The starting design is an antibody Fv that sits mainly against a helical stretch of an antibiotic biosynthesis monooxygenase from Proteus. Its heavy chain (HC) supplies most of the interface, and its light chain (LC) covers one end. Structures and effects on binding are presumably reasonable computed guesses, not measurements.

Target sequence: MIKVIAEDFIKSGSIETVLPLYQELVKASQQEALCISYDLFVDEKDPGHFIFIESWPNKEALDIHCNSEHFRRIIPMIKQYTKAESKITLVNSVFDKNID

Starting design: VH: EVQLVESGGGLVQPGGSLRLSCAASGFTFSMFFMNWVRQAPGKGLEWVGEIFNGVVHTTTHYAESVKGRFTISRDDSKNSLYLQMNSLKTEDTAVYYCARLILGEPDDDDDGTGFDPWGQGTTVTVSS VL: DIVMTQTPLSLSVTPGQPASISCKSSQSLLSASGRTYLNWVLQKPGQSPQRLIYEVSNRASGVPDRFSGSGSGTDFTLKISRVEAEDVGVYYCMQTLGLATFGQGTKLEIK

Structure prediction before any mutation:
Amino acid sequence: MIKVIAEDFIKSGSIETVLPLYQELVKASQQEALCISYDLFVDEKDPGHFIFIESWPNKEALDIHCNSEHFRRIIPMIKQYTKAESKITLVNSVFDKNID
Amino acid sequence: EVQLVESGGGLVQPGGSLRLSCAASGFTFSMFFMNWVRQAPGKGLEWVGEIFNGVVHTTTHYAESVKGRFTISRDDSKNSLYLQMNSLKTEDTAVYYCARLILGEPDDDDDGTGFDPWGQGTTVTVSS
Amino acid sequence: DIVMTQTPLSLSVTPGQPASISCKSSQSLLSASGRTYLNWVLQKPGQSPQRLIYEVSNRASGVPDRFSGSGSGTDFTLKISRVEAEDVGVYYCMQTLGLATFGQGTKLEIK
């Protein structure tokens, strides 16, 4: 199992514009057959700091997600509203021996 | 108005290298996946690969026939797309096109989908 | 990869007569967003390819209304109601649901 933390940094004036795009992306991603979970959060102290927390069974499932119609269409639309490069972190449980 | 112009084609020996360029104008280059497509003499269109400088990272994909030998890159500040071709084979002989991928917009901006525009093409000949 | 299969591969048509080209995909081209990513491309002799039809049935700018696209899921058709001399060339179906793939092409000639 692969767990992904993806962080986007959105311009303060663009938050209302990106929310419908994010909503569509989250909805479509949750409907992928291989998606375990796909949720979007916002930093309590920075309304432009959006955090995806995702779970996928393997790297192939993540590659399928990154090649999906909704990802390929929506991610370019969001890009024009960012104030900084996104950050991706692949993480493992510290106390769970079932890694990968 | 919206234009793509390829350059850098030529004659090269098998095992050689060549770098193609595609200059874009008339649109916001950084917003789009850019693609290379080739057409061998008398043959159909064959997708070569794609590139997007995403919010997360640069994404590239390649046709299996070129994987490991070809590298796609782009410079968004120069509105330019590149194809580095190494270890060239006679089977790589083709006209090479760059193309902009449109995946549609959620709003009333009706640009459609598919490849539009295409460049005029640049010819690569791999021959001993 | 999504395989695109065109029939026929060659077509010879008397001017003023209709033409029909079939395209079949190995999997549905309908996305979760409700878009169907089927396009038709025309390459006239000595020219680069140009977009003809997008999203199954929408004509690109400047494409005459004698061209029409139809179909759904995995089965698609391009029709020319009355073929004219300027319509000669090679017609490709292609999909952009995933990494782009093309049909083999259909060569249209006037006879």

Numbering is sequential along each chain, and residues without an HC or LC label belong to the target. HC Glu50 forms a salt bridge with Arg72, which also lies against HC Phe33 and HC Leu103. HC Phe33 and HC Phe52 cover Pro76, HC Met31 rests on Gln80, and CDR-H2 extends to Ser86 and Ile88. LC Ser33 and LC Tyr37 hydrogen-bond to Glu69. This is the initial working design, and each variant is built from and compared with the working design of the moment.

The first variant changes HC histidine 57 to isoleucine and HC leucine 101 to glutamate, and ranks worse. The original residues only graze Ile88 and Arg72, respectively. The variant cannot be placed reliably on the target, so contacts do not explain the decline.

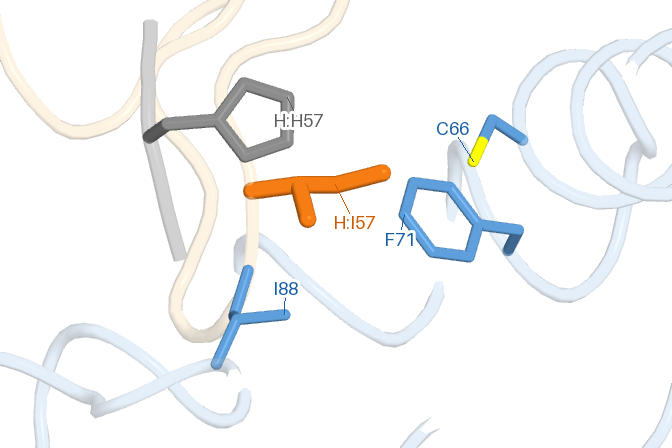
HC histidine 57 to isoleucine near Cys66, Phe71 and Ile88, with the old side chain gray, the new one orange and target residues blue. Dashes in these pictures mark polar contacts in a single prediction; only those that persist from model to model count as bonds in the text.

Mutating HC phenylalanine 52 to tryptophan and HC leucine 103 to tyrosine is predicted to be harmful. The phenylalanine lies on Pro76 and the leucine against Arg72 and Arg73. Larger rings may crowd these sites, although the variant has no dependable pose to confirm this.

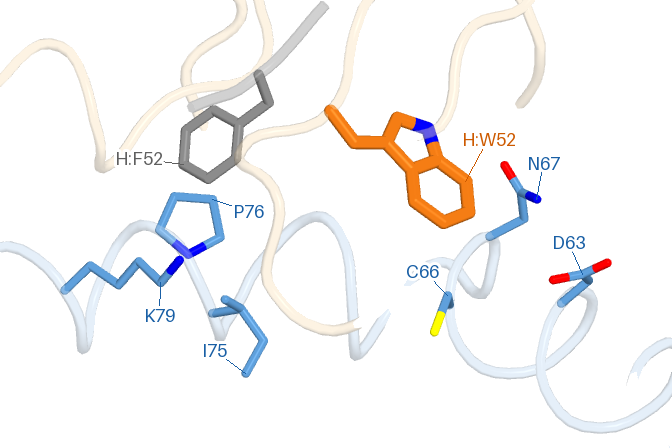
HC phenylalanine 52 to tryptophan, shown with Ile75, Pro76 and Lys79.

With HC methionine 31 to tryptophan alone, predicted affinity increases sharply. Both side chains rest on Gln80 from CDR-H1, but the rigid indole probably offers a broader surface than flexible methionine does. Elsewhere, LC Arg35 comes to lie against Arg73. This variant becomes the working design.

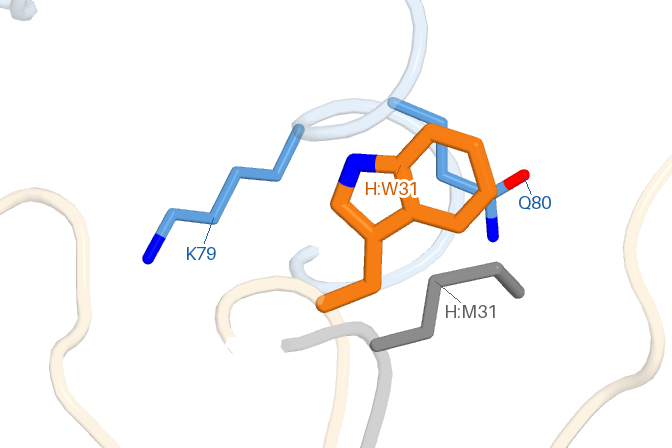
HC methionine 31 to tryptophan beside Lys79 and Gln80.

A variant pairing HC phenylalanine 52 to glycine with LC serine 33 to tryptophan ranks worse. Glycine gives up the contact with Pro76, while the tryptophan trades the Glu69 hydrogen bond for one to Glu24 and leans on Glu24 and Arg73. The pose shifts, and HC Ser30 loses a backbone hydrogen bond with Lys79. New packing by HC Trp31 and HC Phe33 apparently does not compensate.

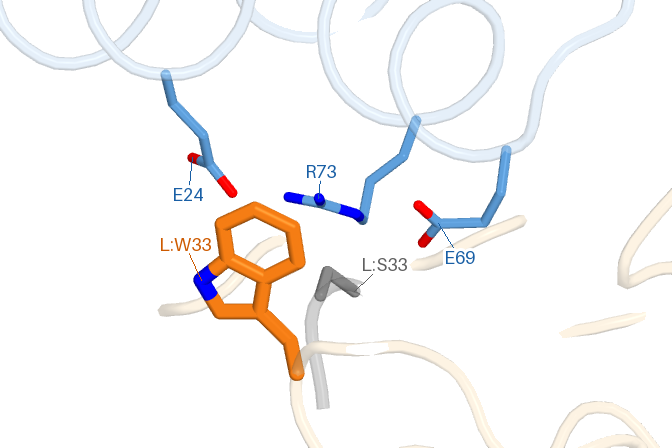
LC serine 33 to tryptophan, shown with Glu24, Glu69 and Arg73.

Changing HC tryptophan 31 to asparagine and HC valine 56 to serine decreases predicted affinity. Packing on Gln80 and Ile88, respectively, dwindles to glancing contact, and LC Ser33 loses its bond to Glu69. The small polar replacements probably bury less surface, though this pair does not separate their effects.

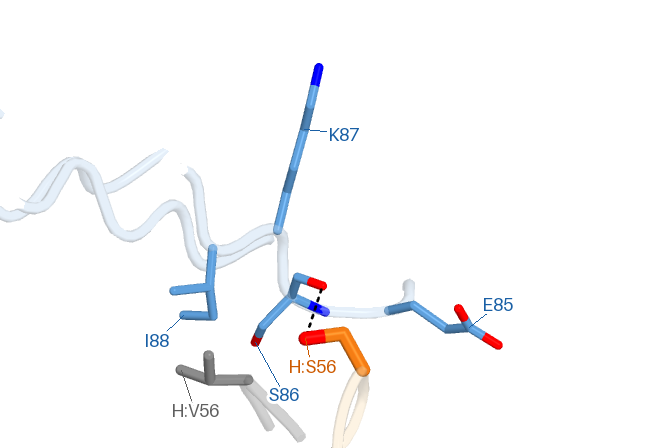
HC valine 56 to serine near Glu85, Ser86, Lys87 and Ile88, with the old binder laid onto the new pose.

Together, LC serine 31 to histidine and LC serine 33 to tyrosine rank far worse. The histidine keeps the contact with Glu69 and adds a hydrogen bond, but the tyrosine leaves Glu69 to lie on Ala28 and bond to its backbone. LC Arg35 also stops packing against Arg73. This part of CDR-L1 may fit best with small side chains.

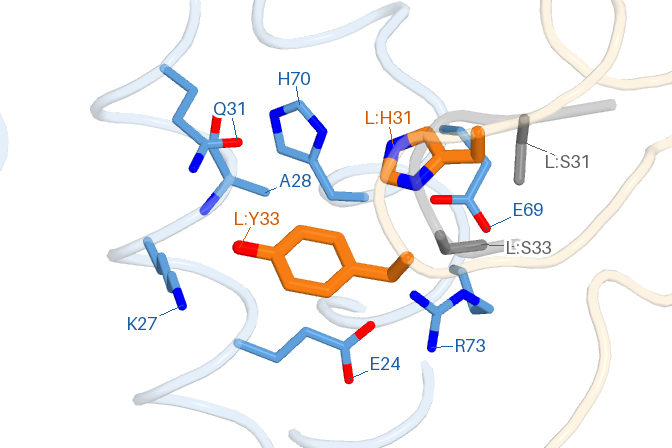
LC serine 31 to histidine and LC serine 33 to tyrosine, shown with Ala28, Glu69 and Arg73.

The combination of HC valine 55 to serine and LC serine 33 to phenylalanine is predicted to be very harmful. In the working design, the valine touches Ser86 and Ile88, and LC Ser33 donates a hydrogen bond to Glu69, which a phenyl ring cannot do. No trustworthy pose emerges, so the cause remains uncertain.

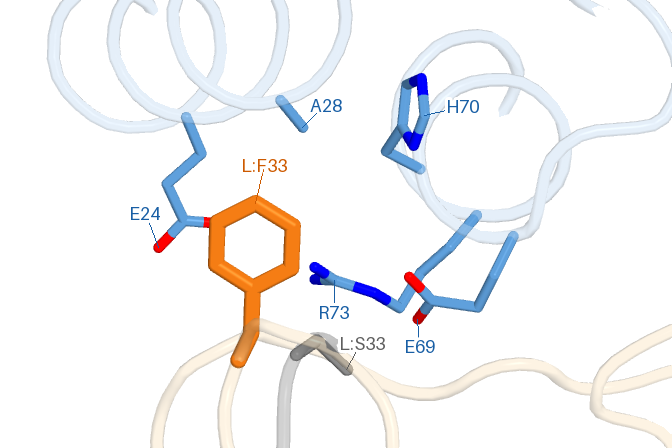
LC serine 33 to phenylalanine near Glu24, Ala28, Glu69 and Arg73.

After mutation of HC phenylalanine 33 to arginine and HC glycine 104 to leucine, predicted affinity decreases steeply. The phenylalanine spans Arg72 and Pro76, and the glycine just brushes Arg73 and Met77. A positive charge beside Arg72 and added bulk in CDR-H3 are both plausible liabilities, but the variant's placement is too uncertain to tell.

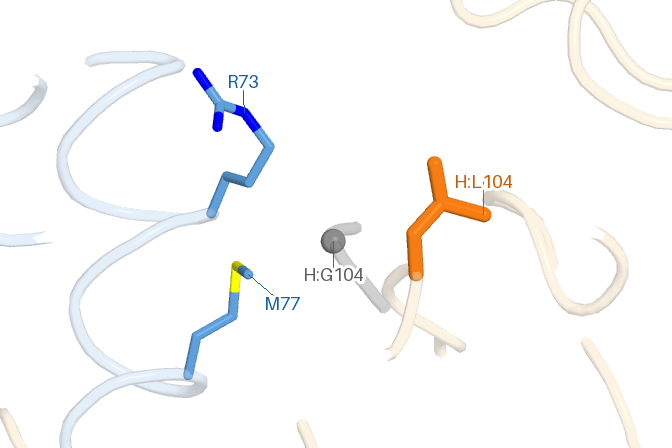
HC glycine 104 to leucine near Arg73 and Met77, with the variant laid onto the earlier design's pose.

The variant carrying HC glycine 54 to tyrosine and HC proline 106 to phenylalanine ranks far better. Where glycine makes no lasting contact, tyrosine reaches from CDR-H2 to Phe71, Ile75 and Ile88. In CDR-H3, phenylalanine keeps the proline's contact with Gln80 and adds Pro76 and Met77. Both rings cover nonpolar surface, which probably explains the gain, though neither can be credited alone. HC Trp31 also gains contact with Lys79, and HC His57 with Ile88. Both mutations enter the working design.

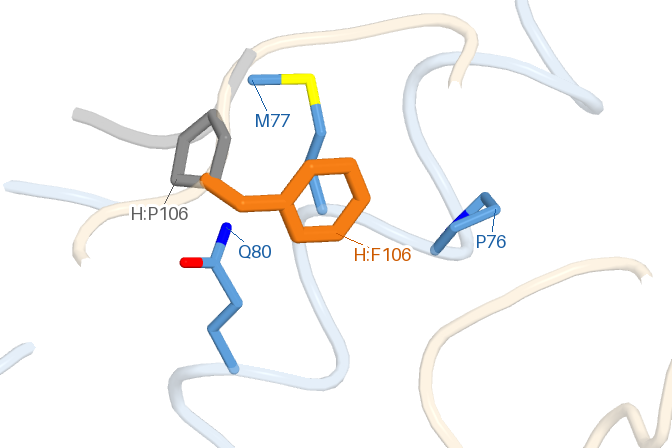
HC proline 106 to phenylalanine beside Pro76, Met77 and Gln80.

Mutating HC tryptophan 31 to leucine and HC aspartate 107 to histidine is predicted to be harmful. Leucine still meets Lys79 and Gln80, presumably over a smaller area. Histidine loses the aspartate's backbone hydrogen bond with Gln80 and its hydrogen bond and packing with Tyr81. The backbone bond between HC Glu105 and Gln80 also disappears.

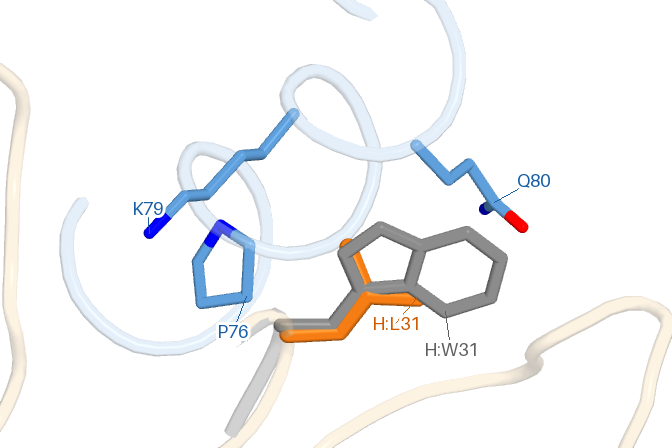
HC tryptophan 31 to leucine, shown with Pro76, Lys79 and Gln80.

On its own, HC aspartate 107 to isoleucine is predicted to be harmless, ranking about the same. Isoleucine retains the backbone bond with Gln80 and the packing against Tyr81, suggesting that the charge and the hydrogen bond to Tyr81 are dispensable. The working design keeps aspartate.

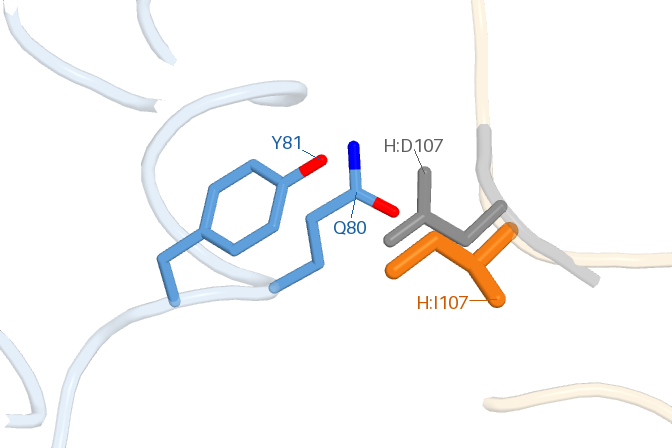
HC aspartate 107 to isoleucine beside Gln80 and Tyr81.

Pairing HC glutamate 50 to alanine with HC phenylalanine 106 to leucine gives a variant that ranks far worse. Alanine removes the Arg72 salt bridge, and leucine holds Gln80 but releases Pro76 and Met77. HC Glu105 and HC Asp107 lose their backbone bonds with Gln80. Either mutation could drive the loss, which new backbone bonds linking LC Thr96 and LC Leu97 to Arg72 do not offset.

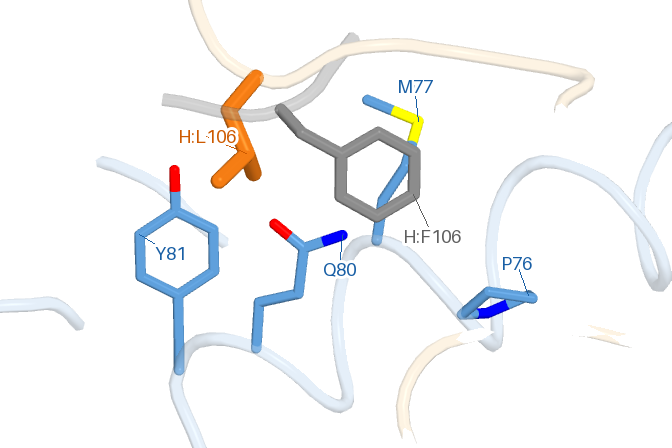
HC phenylalanine 106 to leucine, shown with Pro76, Met77, Gln80 and Tyr81.

As a single mutation, HC valine 56 to serine leaves predicted affinity essentially unchanged and is not carried forward. Either residue merely skims Glu85, and HC Asp107 loses its bond to Tyr81 at no evident cost. This points to HC Asn31 as the likelier problem in the earlier pairing, although the background differs.

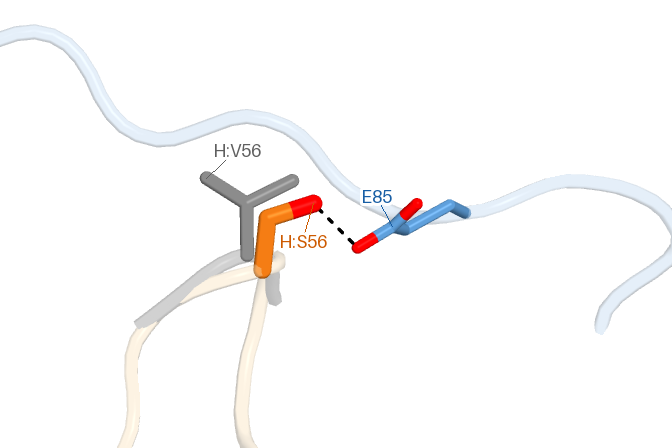
HC valine 56 to serine near Glu85.

The variant with HC phenylalanine 33 to tyrosine ranks about level with the working design, which stays as it is. Both rings lie against Arg72 and Pro76, and the added hydroxyl finds no new partner on the target.

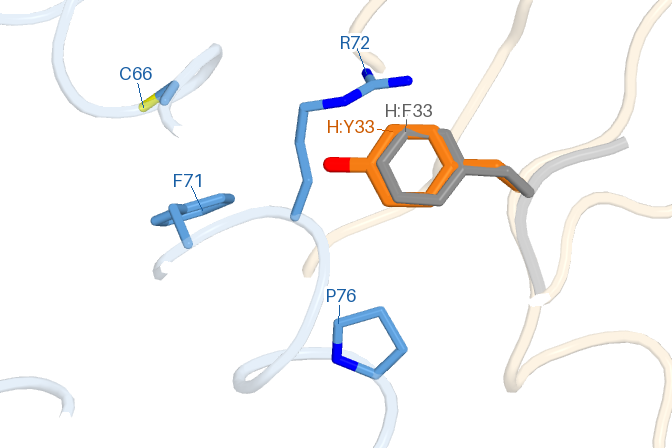
HC phenylalanine 33 to tyrosine, shown with Cys66, Phe71, Arg72 and Pro76.

With HC asparagine 53 to tyrosine and HC glutamate 105 to histidine, predicted affinity decreases. Tyrosine preserves the backbone hydrogen bond with Lys79, but histidine loses the one with Gln80 and makes only faint contact. HC His57 also slips off Ile88, so a disturbance in either loop may be responsible.

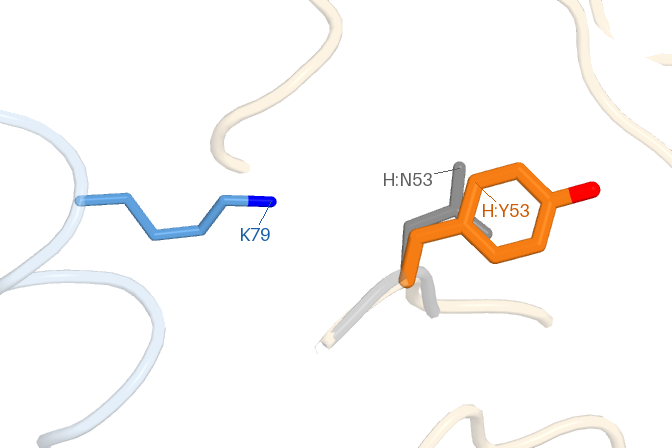
HC asparagine 53 to tyrosine beside Lys79.

Combining HC phenylalanine 33 to tyrosine with HC valine 55 to glycine is predicted to be helpful. HC Tyr33 keeps the contacts with Arg72 and Pro76, while glycine surrenders the valine's packing on Ser86, Lys87 and Ile88. Neighboring HC Tyr54 now hydrogen-bonds to Asp8 and lies against Asp8 and Ser86. Because HC Tyr33 alone is neutral, the glycine probably makes the difference, perhaps by giving HC Tyr54 room to settle, though the two mutations may cooperate. Both are kept.

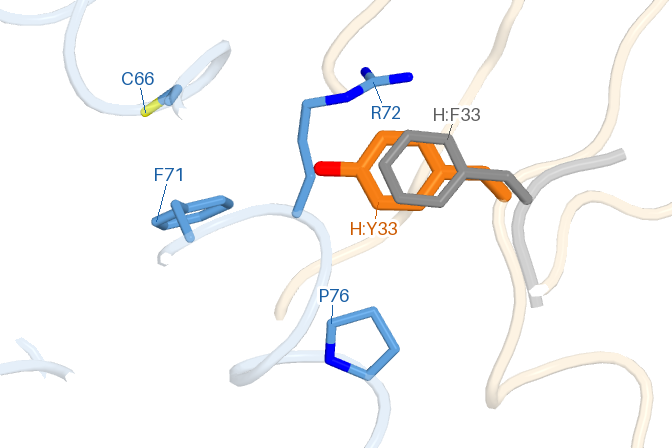
HC phenylalanine 33 to tyrosine near Cys66, Phe71, Arg72 and Pro76.

The best design overall thus carries HC Trp31, HC Tyr33, HC Tyr54, HC Gly55 and HC Phe106, with the LC unchanged. It ranks far better than the start, and its interface is predicted with confidence.

Final design: VH: EVQLVESGGGLVQPGGSLRLSCAASGFTFSWFYMNWVRQAPGKGLEWVGEIFNYGVHTTTHYAESVKGRFTISRDDSKNSLYLQMNSLKTEDTAVYYCARLILGEFDDDDDGTGFDPWGQGTTVTVSS VL: DIVMTQTPLSLSVTPGQPASISCKSSQSLLSASGRTYLNWVLQKPGQSPQRLIYEVSNRASGVPDRFSGSGSGTDFTLKISRVEAEDVGVYYCMQTLGLATFGQGTKLEIK

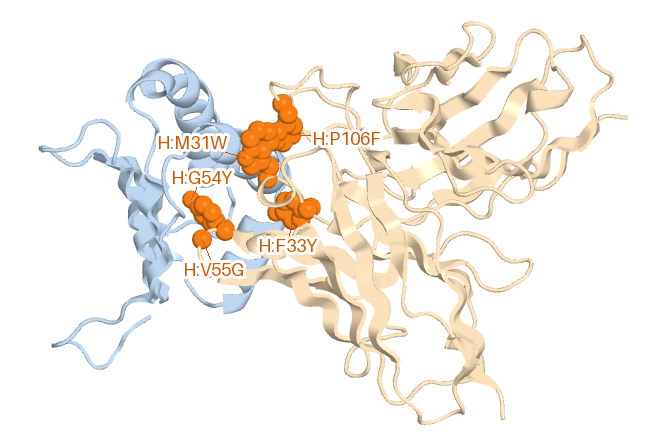
The whole final complex, with the target pale blue, the binder pale orange and side chains that differ from the start as orange spheres.

Against this target, the predictions favor aromatic side chains spread along the helical face: tryptophan at HC 31 over Lys79 and Gln80, phenylalanine or tyrosine at HC 33 against Arg72 and Pro76, and phenylalanines at HC 52 and HC 106 around Pro76. Tyrosine at HC 54, with glycine beside it, extends this cover to Phe71, Ile75 and Ile88 and bonds to Asp8. The favored polar contacts are the salt bridge from HC Glu50 to Arg72, backbone hydrogen bonds with Lys79 and Gln80, and the hydroxyls of LC Ser33 and LC Tyr37 at Glu69. Serine at HC 56 and isoleucine at HC 107 are tolerated.

The predictions disfavor variants with a bulky ring at LC 33, a smaller residue at HC 31 or HC 106, glycine or tryptophan at HC 52, arginine at HC 33, or alanine in place of the acid at HC 50. Most of these cautions rest on paired mutations, so they are less certain than the predicted preference for tryptophan over methionine at HC 31.